# Side-chain replacements in a minibinder directed at a predicted thioesterase

The target is a protein predicted to be a thioesterase. Its site combines an exposed β-strand with a neighbouring helical surface and a loop, so it offers both backbone hydrogen bonds and side-chain packing.

Target sequence: MTNFVWTLRVYWEDTDAGGVVFYANYLKFFERARTEWLRALGIEQQSLADEAGVVFIVRSTAVDYNAPARLDDQLEIRTRIDRVGPASVQFTQEAWRGELMLASGAIRVGCVDRSTFRPAPIPDPVLATIKSAR

Starting binder, 94 residues: GREIRVYDFDLPGGVRAHVIMDRIAVPAREAKRRGLLPQDSKDPAAYLVKVTITKRDAATGVVLRTFEFRGYVTPDELRRYIANLGELVAEAGR

Here is the predicted structure of the unmutated complex.
Amino acid sequence: MTNFVWTLRVYWEDTDAGGVVFYANYLKFFERARTEWLRALGIEQQSLADEAGVVFIVRSTAVDYNAPARLDDQLEIRTRIDRVGPASVQFTQEAWRGELMLASGAIRVGCVDRSTFRPAPIPDPVLATIKSAR
Amino acid sequence: GREIRVYDFDLPGGVRAHVIMDRIAVPAREAKRRGLLPQDSKDPAAYLVKVTITKRDAATGVVLRTFEFRGYVTPDELRRYIANLGELVAEAGR
């Protein structure tokens, strides 16, 4: 099982008035990591929309918050694929500071037609690439 | 201890979000022992908070997306969390 690792530094814009990363910002970190994962696999999201007429959308998210992140922390966002279906991908994503896991998430992503937002199959070349990345 | 609050939001694109916030107080002594509060904190408690957000098509009632957040927060974090709940709801879809 392959972990994709994306690293970021916490900036002022990521923190609340108390100096810690606001919960919603983990969703941003996780989304950026998924975007970078697709890029690393050679999947251009704009090309997917333009050429195949489909987009990925988040269907469900469950996030457990374990410990705060603060200004200047360097975080590893670890992403792995738990399950791949014909029209969906299940991710586990985690935010780590060194040896400490700060947050974990279970994210289910669906493939949909970009104009109707109804479920649509992941294009075969993309699906094969995602499966090989498990 | 325990408190449940419900919020509803109208979102762009004909979407309605229903938010359930369920929180449980962890008394300060226990919270400090568990590292949920600094040892020198004057806060009376930390909180275990679970937030569920269900986004529905406003016209049909069909569930479009669900989001769940769970974690421990200080009283100051909880106040800011509530003050910024609209932002959390907006981001719960990324």

In the starting model, strand 4 of the binder pairs with the target strand running from R59 to Y65. Helix 2 of the binder lies against target D16, F22, Y23, A24 and K28, and the binder's last residue reaches target K28 and R34. All structures and effects reported here come from computational prediction of the interface, and none is measured. Each variant is made from, and compared with, the best design up to that point, called the parent sequence.

## 1. L88W

Binder L88, in helix 2, rests against target A24. Introducing L88W leaves the predicted affinity about where it was. The tryptophan keeps that contact and also reaches target F22, while binder V73 loses touch with target Y23. The gain and loss may offset each other, and leucine is retained.

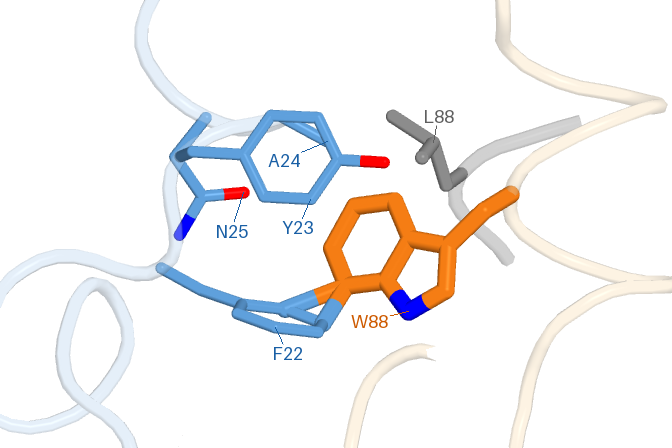
L88W beside target F22, Y23, A24 and N25, with the old side chain gray, the new one orange and target residues blue. Dashes in these pictures mark polar contacts in a single prediction; the text counts only contacts that most of the models share.

## 2. R94Y

The binder's terminal R94 lies against target K28 and makes a backbone hydrogen bond to target R34. For the R94Y variant, the computed strength of binding persists. Tyrosine gives up both interactions and leans on target E31 instead, which suggests that this chain end can settle in more than one way. The parent sequence is unchanged.

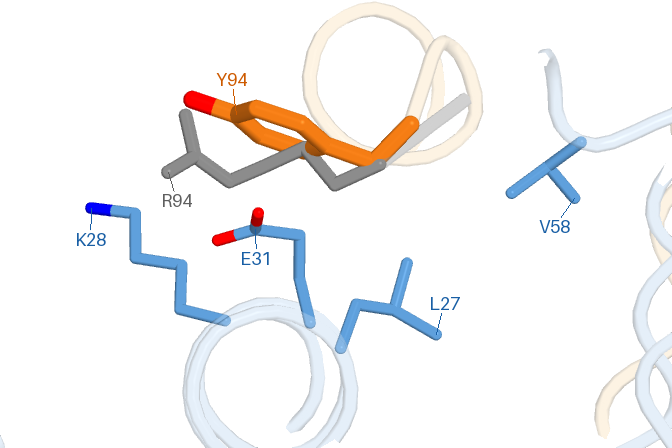
R94Y with target L27, K28, E31 and V58.

## 3. R70F

Binder R70, in strand 4, pairs through its backbone with target V63 and Y65. Evaluated with R70F, the binder is predicted to bind far more weakly than the parent sequence, and arginine stays. No reliable placement on the target emerges, so new contacts cannot be read. Phenylalanine can in principle form the same backbone bonds, so the side chain probably matters, perhaps because a positive charge suits the surroundings of target D64.

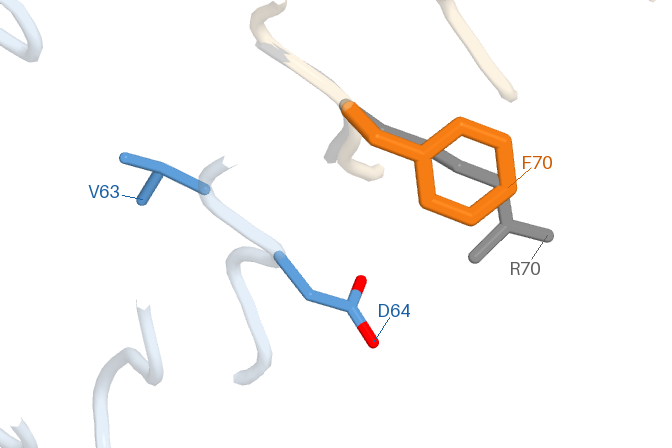
R70F with target V63 and D64.

## 4. T66Y

Earlier in strand 4, binder T66 exchanges backbone hydrogen bonds with target R59 and T61. The predicted verdict on T66Y is essentially unchanged binding, and it is not adopted. Tyrosine preserves the pairing, although binder V73 loses its contact with target Y23. This position seems to work mainly through its backbone.

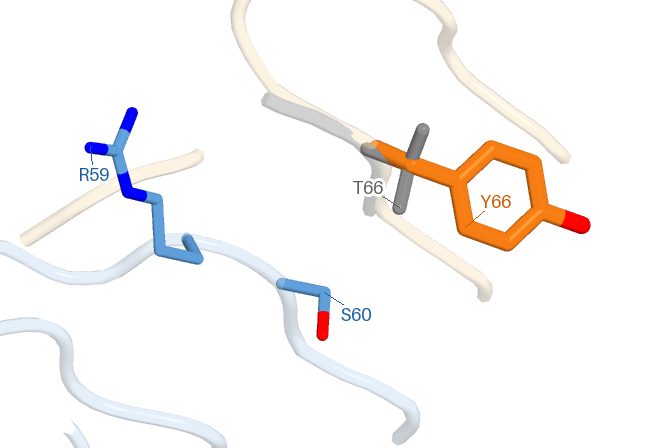
T66Y with target R59 and S60.

## 5. E91W

Binder E91, late in helix 2, touches target A24 and K28. The E91W variant is predicted to differ little from the parent sequence, which is kept. Tryptophan holds only the K28 contact, while target Y23 gains binder L88 as a neighbour and loses binder V73. A negative charge here appears dispensable despite the nearby lysine.

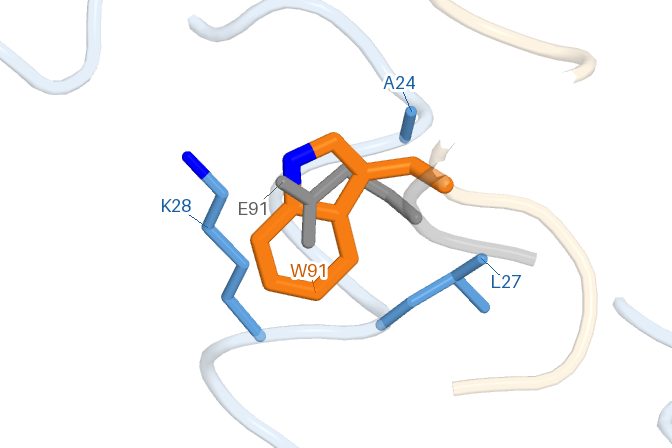
E91W with target A24, L27 and K28.

## 6. R70W+R94K

Binder R70 pairs with target V63 and Y65, and binder R94 contacts target K28 and R34. Carrying R70W+R94K, the modelled complex appears less stable than that of the parent sequence, and the pair is dropped. The binder's position is too uncertain to assign contacts. The result echoes the earlier aromatic replacement of R70, but a contribution from R94K cannot be excluded.

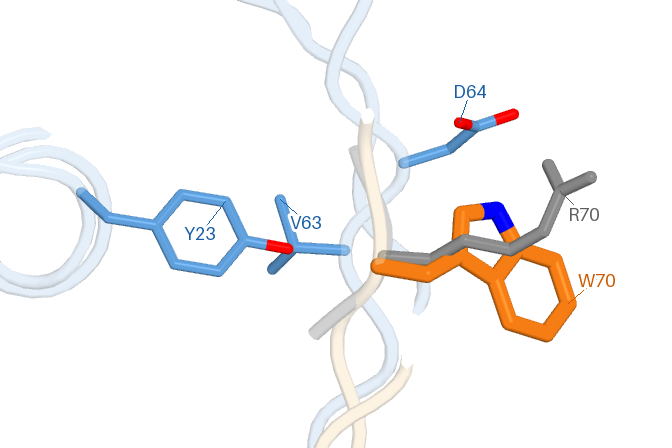
R70W with target Y23, V63 and D64.

## 7. G71A+Y81F

Binder G71, in strand 4, only grazes target Y65, while binder Y81, in helix 2, sits against target F22 and Y23. Introducing G71A+Y81F sharply lowers the predicted affinity, and neither replacement is kept. The chemical changes are small, a methyl group added and a hydroxyl removed. With no dependable model of the complex, neither the cause nor the responsible replacement can be identified.

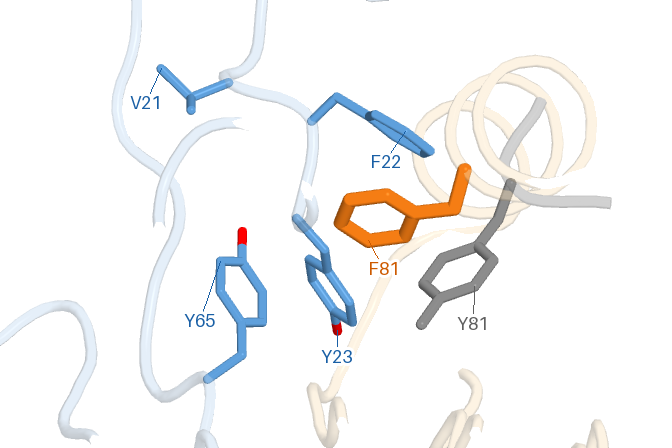
Y81F, with the variant laid onto the earlier design's pose, beside target V21, F22, Y23 and Y65.

## 8. R80M

Binder R80, in helix 2, lies against D16 in the target loop and forms a salt bridge with it. For the R80M variant, predicted binding holds steady, so the parent sequence stands. Methionine still touches target D16 without pairing charges, and binder R94 gains contact with target L27. The salt bridge therefore seems not to be essential.

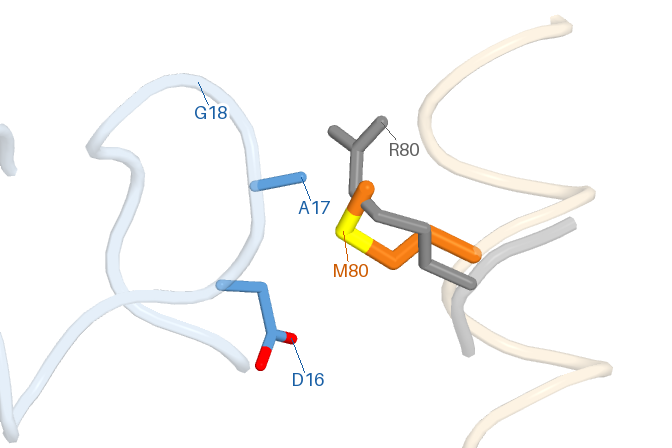
R80M with target D16, A17 and G18.

## 9. G71I+R80K

Binder G71 has only slight contact with target Y65, and binder R80 pairs with target D16. Evaluated with G71I+R80K, the binder is expected to bind about as strongly as the parent sequence. Isoleucine fits against target Y23 and Y65, whereas lysine hardly reaches target D16. Added packing may balance a weaker loop contact, or both changes may matter little. Neither is carried forward.

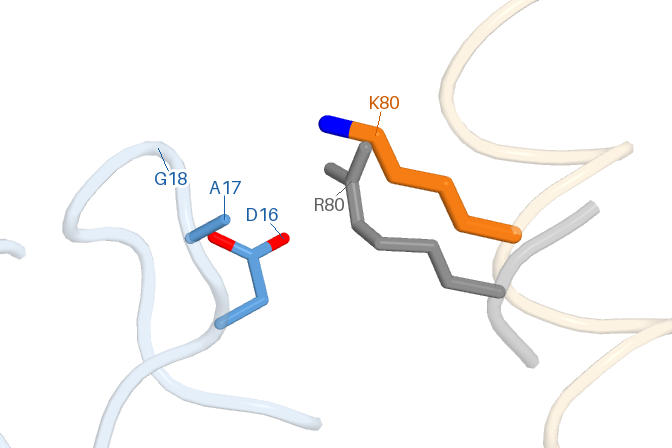
R80K with target D16, A17 and G18.

## 10. R65N

Binder R65, in strand 4, merely brushes target I57, V58 and R59. The computed verdict on R65N is improved binding, and this variant becomes the parent sequence. Asparagine forms a hydrogen bond to the backbone of target V58. A short amide plausibly fits this end of the strand pairing better, and removing a positive charge near target R59 may also help.

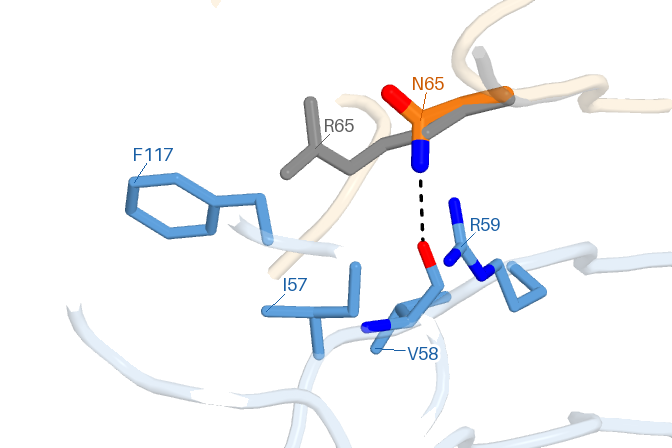
R65N with target I57, V58, R59 and F117.

## 11. Y72P+Y81L

Binder Y72, in strand 4, scarcely meets target Y65, and binder Y81 now rests on target Y23. The Y72P+Y81L variant is predicted to be a far stronger binder than the parent sequence, and both replacements are carried forward.

Proline remains marginal to target Y65, and leucine still meets target Y23. The new contacts arise elsewhere: binder V73 packs against target Y65, binder E77 hydrogen-bonds to that tyrosine, and binder L88 reaches target F22. Proline's restricted backbone or leucine's smaller volume may let the strand and helix seat better, but their contributions cannot be separated.

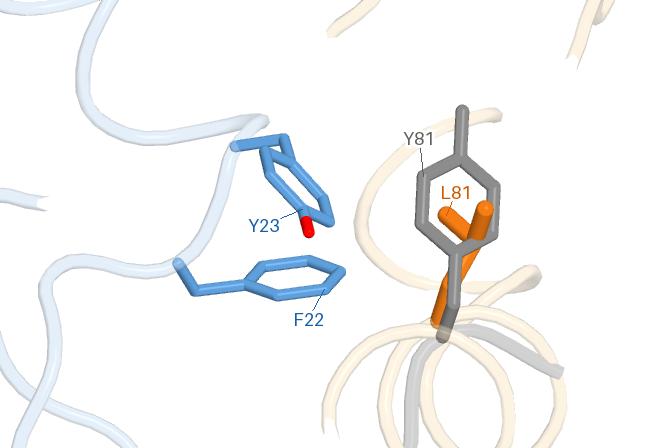
Y81L with target F22 and Y23.

## 12. F69M

In the new parent sequence, F69 of strand 4 contacts target Y23, V63 and Y65. Carrying F69M, the modelled complex appears more stable, and the replacement is adopted. Methionine keeps both tyrosines but leaves target V63. Binder V73 and E77 also lose their contacts with target Y65, and binder L64 loses a backbone hydrogen bond to target R59. These losses do not explain the gain, though a flexible side chain may fit the two rings more comfortably.

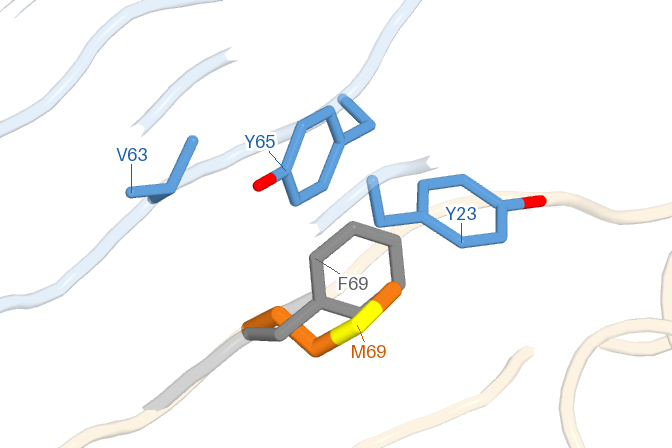
F69M with target Y23, V63 and Y65.

## 13. L64F+E77I

Binder L64, in strand 4, lightly touches target V58 and R59, as binder E77, in helix 2, does target Y23. Introducing L64F+E77I lowers the predicted affinity, and the pair is set aside. Phenylalanine stays peripheral, while isoleucine settles against target Y23. Binder N65 trades packing on target R59 for a hydrogen bond to the backbone of target V58, and binder R80 withdraws from target A17 and G18. The added hydrophobic contact may not repay these shifts, which either replacement could cause.

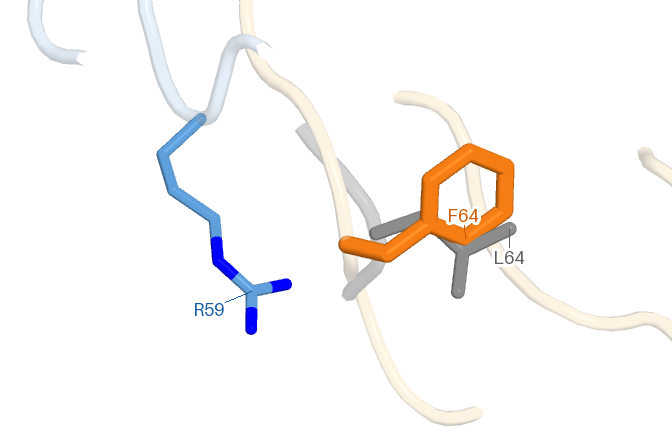
L64F with target R59.

## 14. R70N+R94F

Binder R70 pairs with target V63 and Y65. Binder R94 now lies across target L27, K28 and E31, with a salt bridge to E31 and a backbone hydrogen bond to target R34. For the R70N+R94F variant, the predicted strength of binding shrinks, so both arginines stay.

Asparagine keeps the strand pairing and hydrogen-bonds to target D64, and binder L64 regains its backbone bond to target R59. Phenylalanine, however, only skims target E31 and R34. The lost terminal contacts could account for the decline, but so could the loss of R70, particularly as R94Y was tolerated in the starting design.

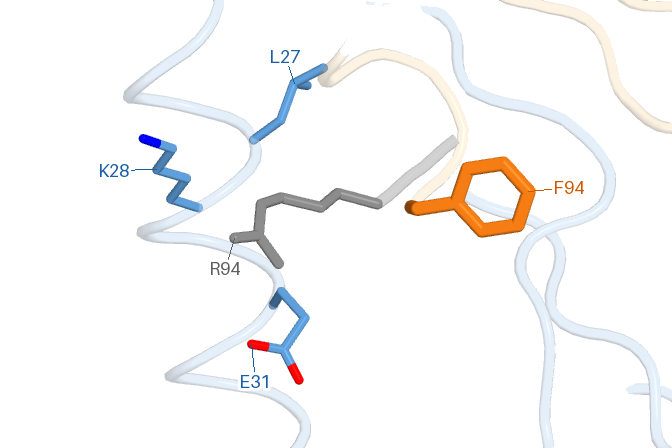
R94F with target L27, K28 and E31.

## 15. E68D+R70D

In strand 4, binder E68 pairs with target T61 and V63 and touches target A62, while binder R70 continues the pairing to target Y65. Evaluated with E68D+R70D, the binder is predicted to bind more weakly than the parent sequence, which is retained. These contacts all survive, but binder D70 now lies close to target D64. Repulsion between the carboxylates is a likely cause, although the effect of E68D is not isolated.

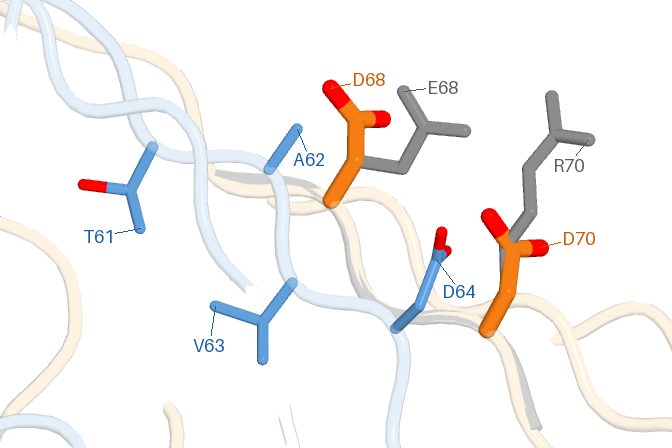
E68D+R70D with target T61, A62, V63 and D64.

## 16. R56T

Binder R56 belongs to strand 3 and has no persistent contact with the target. The predicted verdict on R56T is unchanged binding. Threonine likewise makes no lasting contact, which probably explains the indifference, even though binder L64 recovers its backbone bond to target R59. The replacement is not kept.

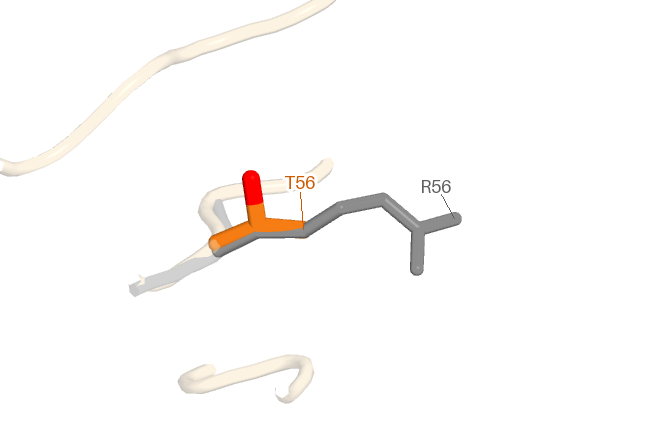
R56T, with no target residue close enough to be drawn.

## 17. L81Q

Binder L81 extends from helix 2 onto target Y23. The L81Q variant is a weaker predicted binder than the parent sequence, and leucine stays. Glutamine still meets target Y23, and binder V73 joins it there. The difference is probably chemical: an amide is costly to remove from water and suits this aromatic surface less well than a hydrocarbon does.

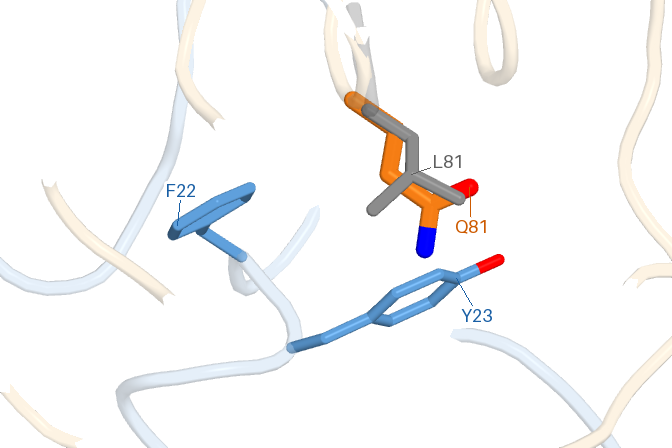
L81Q with target F22 and Y23.

## 18. E68R

Binder E68 bonds through its backbone to target T61 and V63 and rests on target A62. Carrying E68R, the modelled complex appears about as stable as that of the parent sequence, so glutamate remains. Arginine reproduces the same contacts with the opposite charge, implying that the backbone matters more here than the side chain.

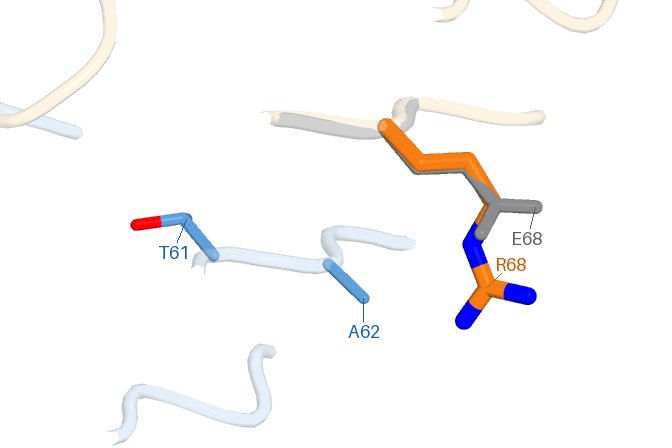
E68R with target T61 and A62.

## 19. L81M

Binder L81 has target Y23 as its packing partner. Introducing L81M keeps the predicted affinity at about the same level, and the parent sequence stands. Methionine makes the same contact. Since it resembles glutamine in size, the contrast with L81Q suggests that nonpolar character matters more here than leucine's exact shape.

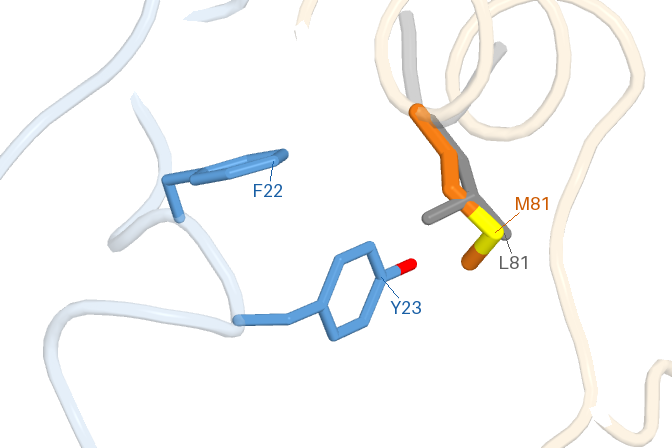
L81M with target F22 and Y23.

## The best design and what the predictions favor

The best design carries R65N+F69M+Y72P+Y81L. Its interface is modelled with confidence, and it is predicted to bind far more strongly than the starting design.

Final sequence: GREIRVYDFDLPGGVRAHVIMDRIAVPAREAKRRGLLPQDSKDPAAYLVKVTITKRDAATGVVLNTFEMRGPVTPDELRRLIANLGELVAEAGR

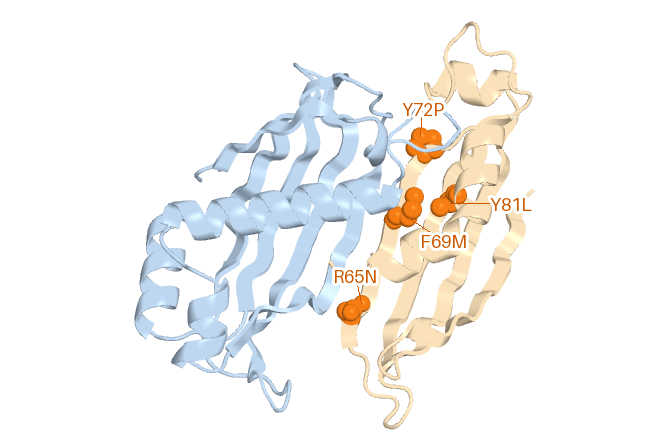
The whole final complex, with the target pale blue, the binder pale orange and side chains that differ from the start as orange spheres.

The predictions favor a binder that pairs with the target's exposed strand, using the backbones of positions 66, 68 and 70 to bond with target R59, T61, V63 and Y65. Position 66 accepts tyrosine and position 68 a reversed charge, but position 70 appears to prefer arginine. Every variant lacking it fares worse, although only R70F tests this alone. At binder position 65, asparagine is preferred to arginine and lies against target R59 in the final model.

Beside the strand, the predictions favor medium-sized nonpolar side chains against the target's tyrosines: methionine at binder position 69 for target Y23 and Y65, and leucine or methionine at position 81 for target Y23. Binder P72 is supported only in combination with the replacement at 81. Binder N84, E87, L88 and E91 together cover target F22 to A24 and K28. At the margins, binder R80 and R94 form salt bridges with target D16 and E31, though each could be replaced without clear cost in the starting design.

The models argue against aromatic or acidic residues at binder position 70 and a polar amide at 81, as well as the combinations G71A+Y81F and L64F+E77I. Larger aromatic side chains at binder positions 66, 88 and 91 bring no predicted gain, so this surface seems to reward well-matched chemistry more than added bulk.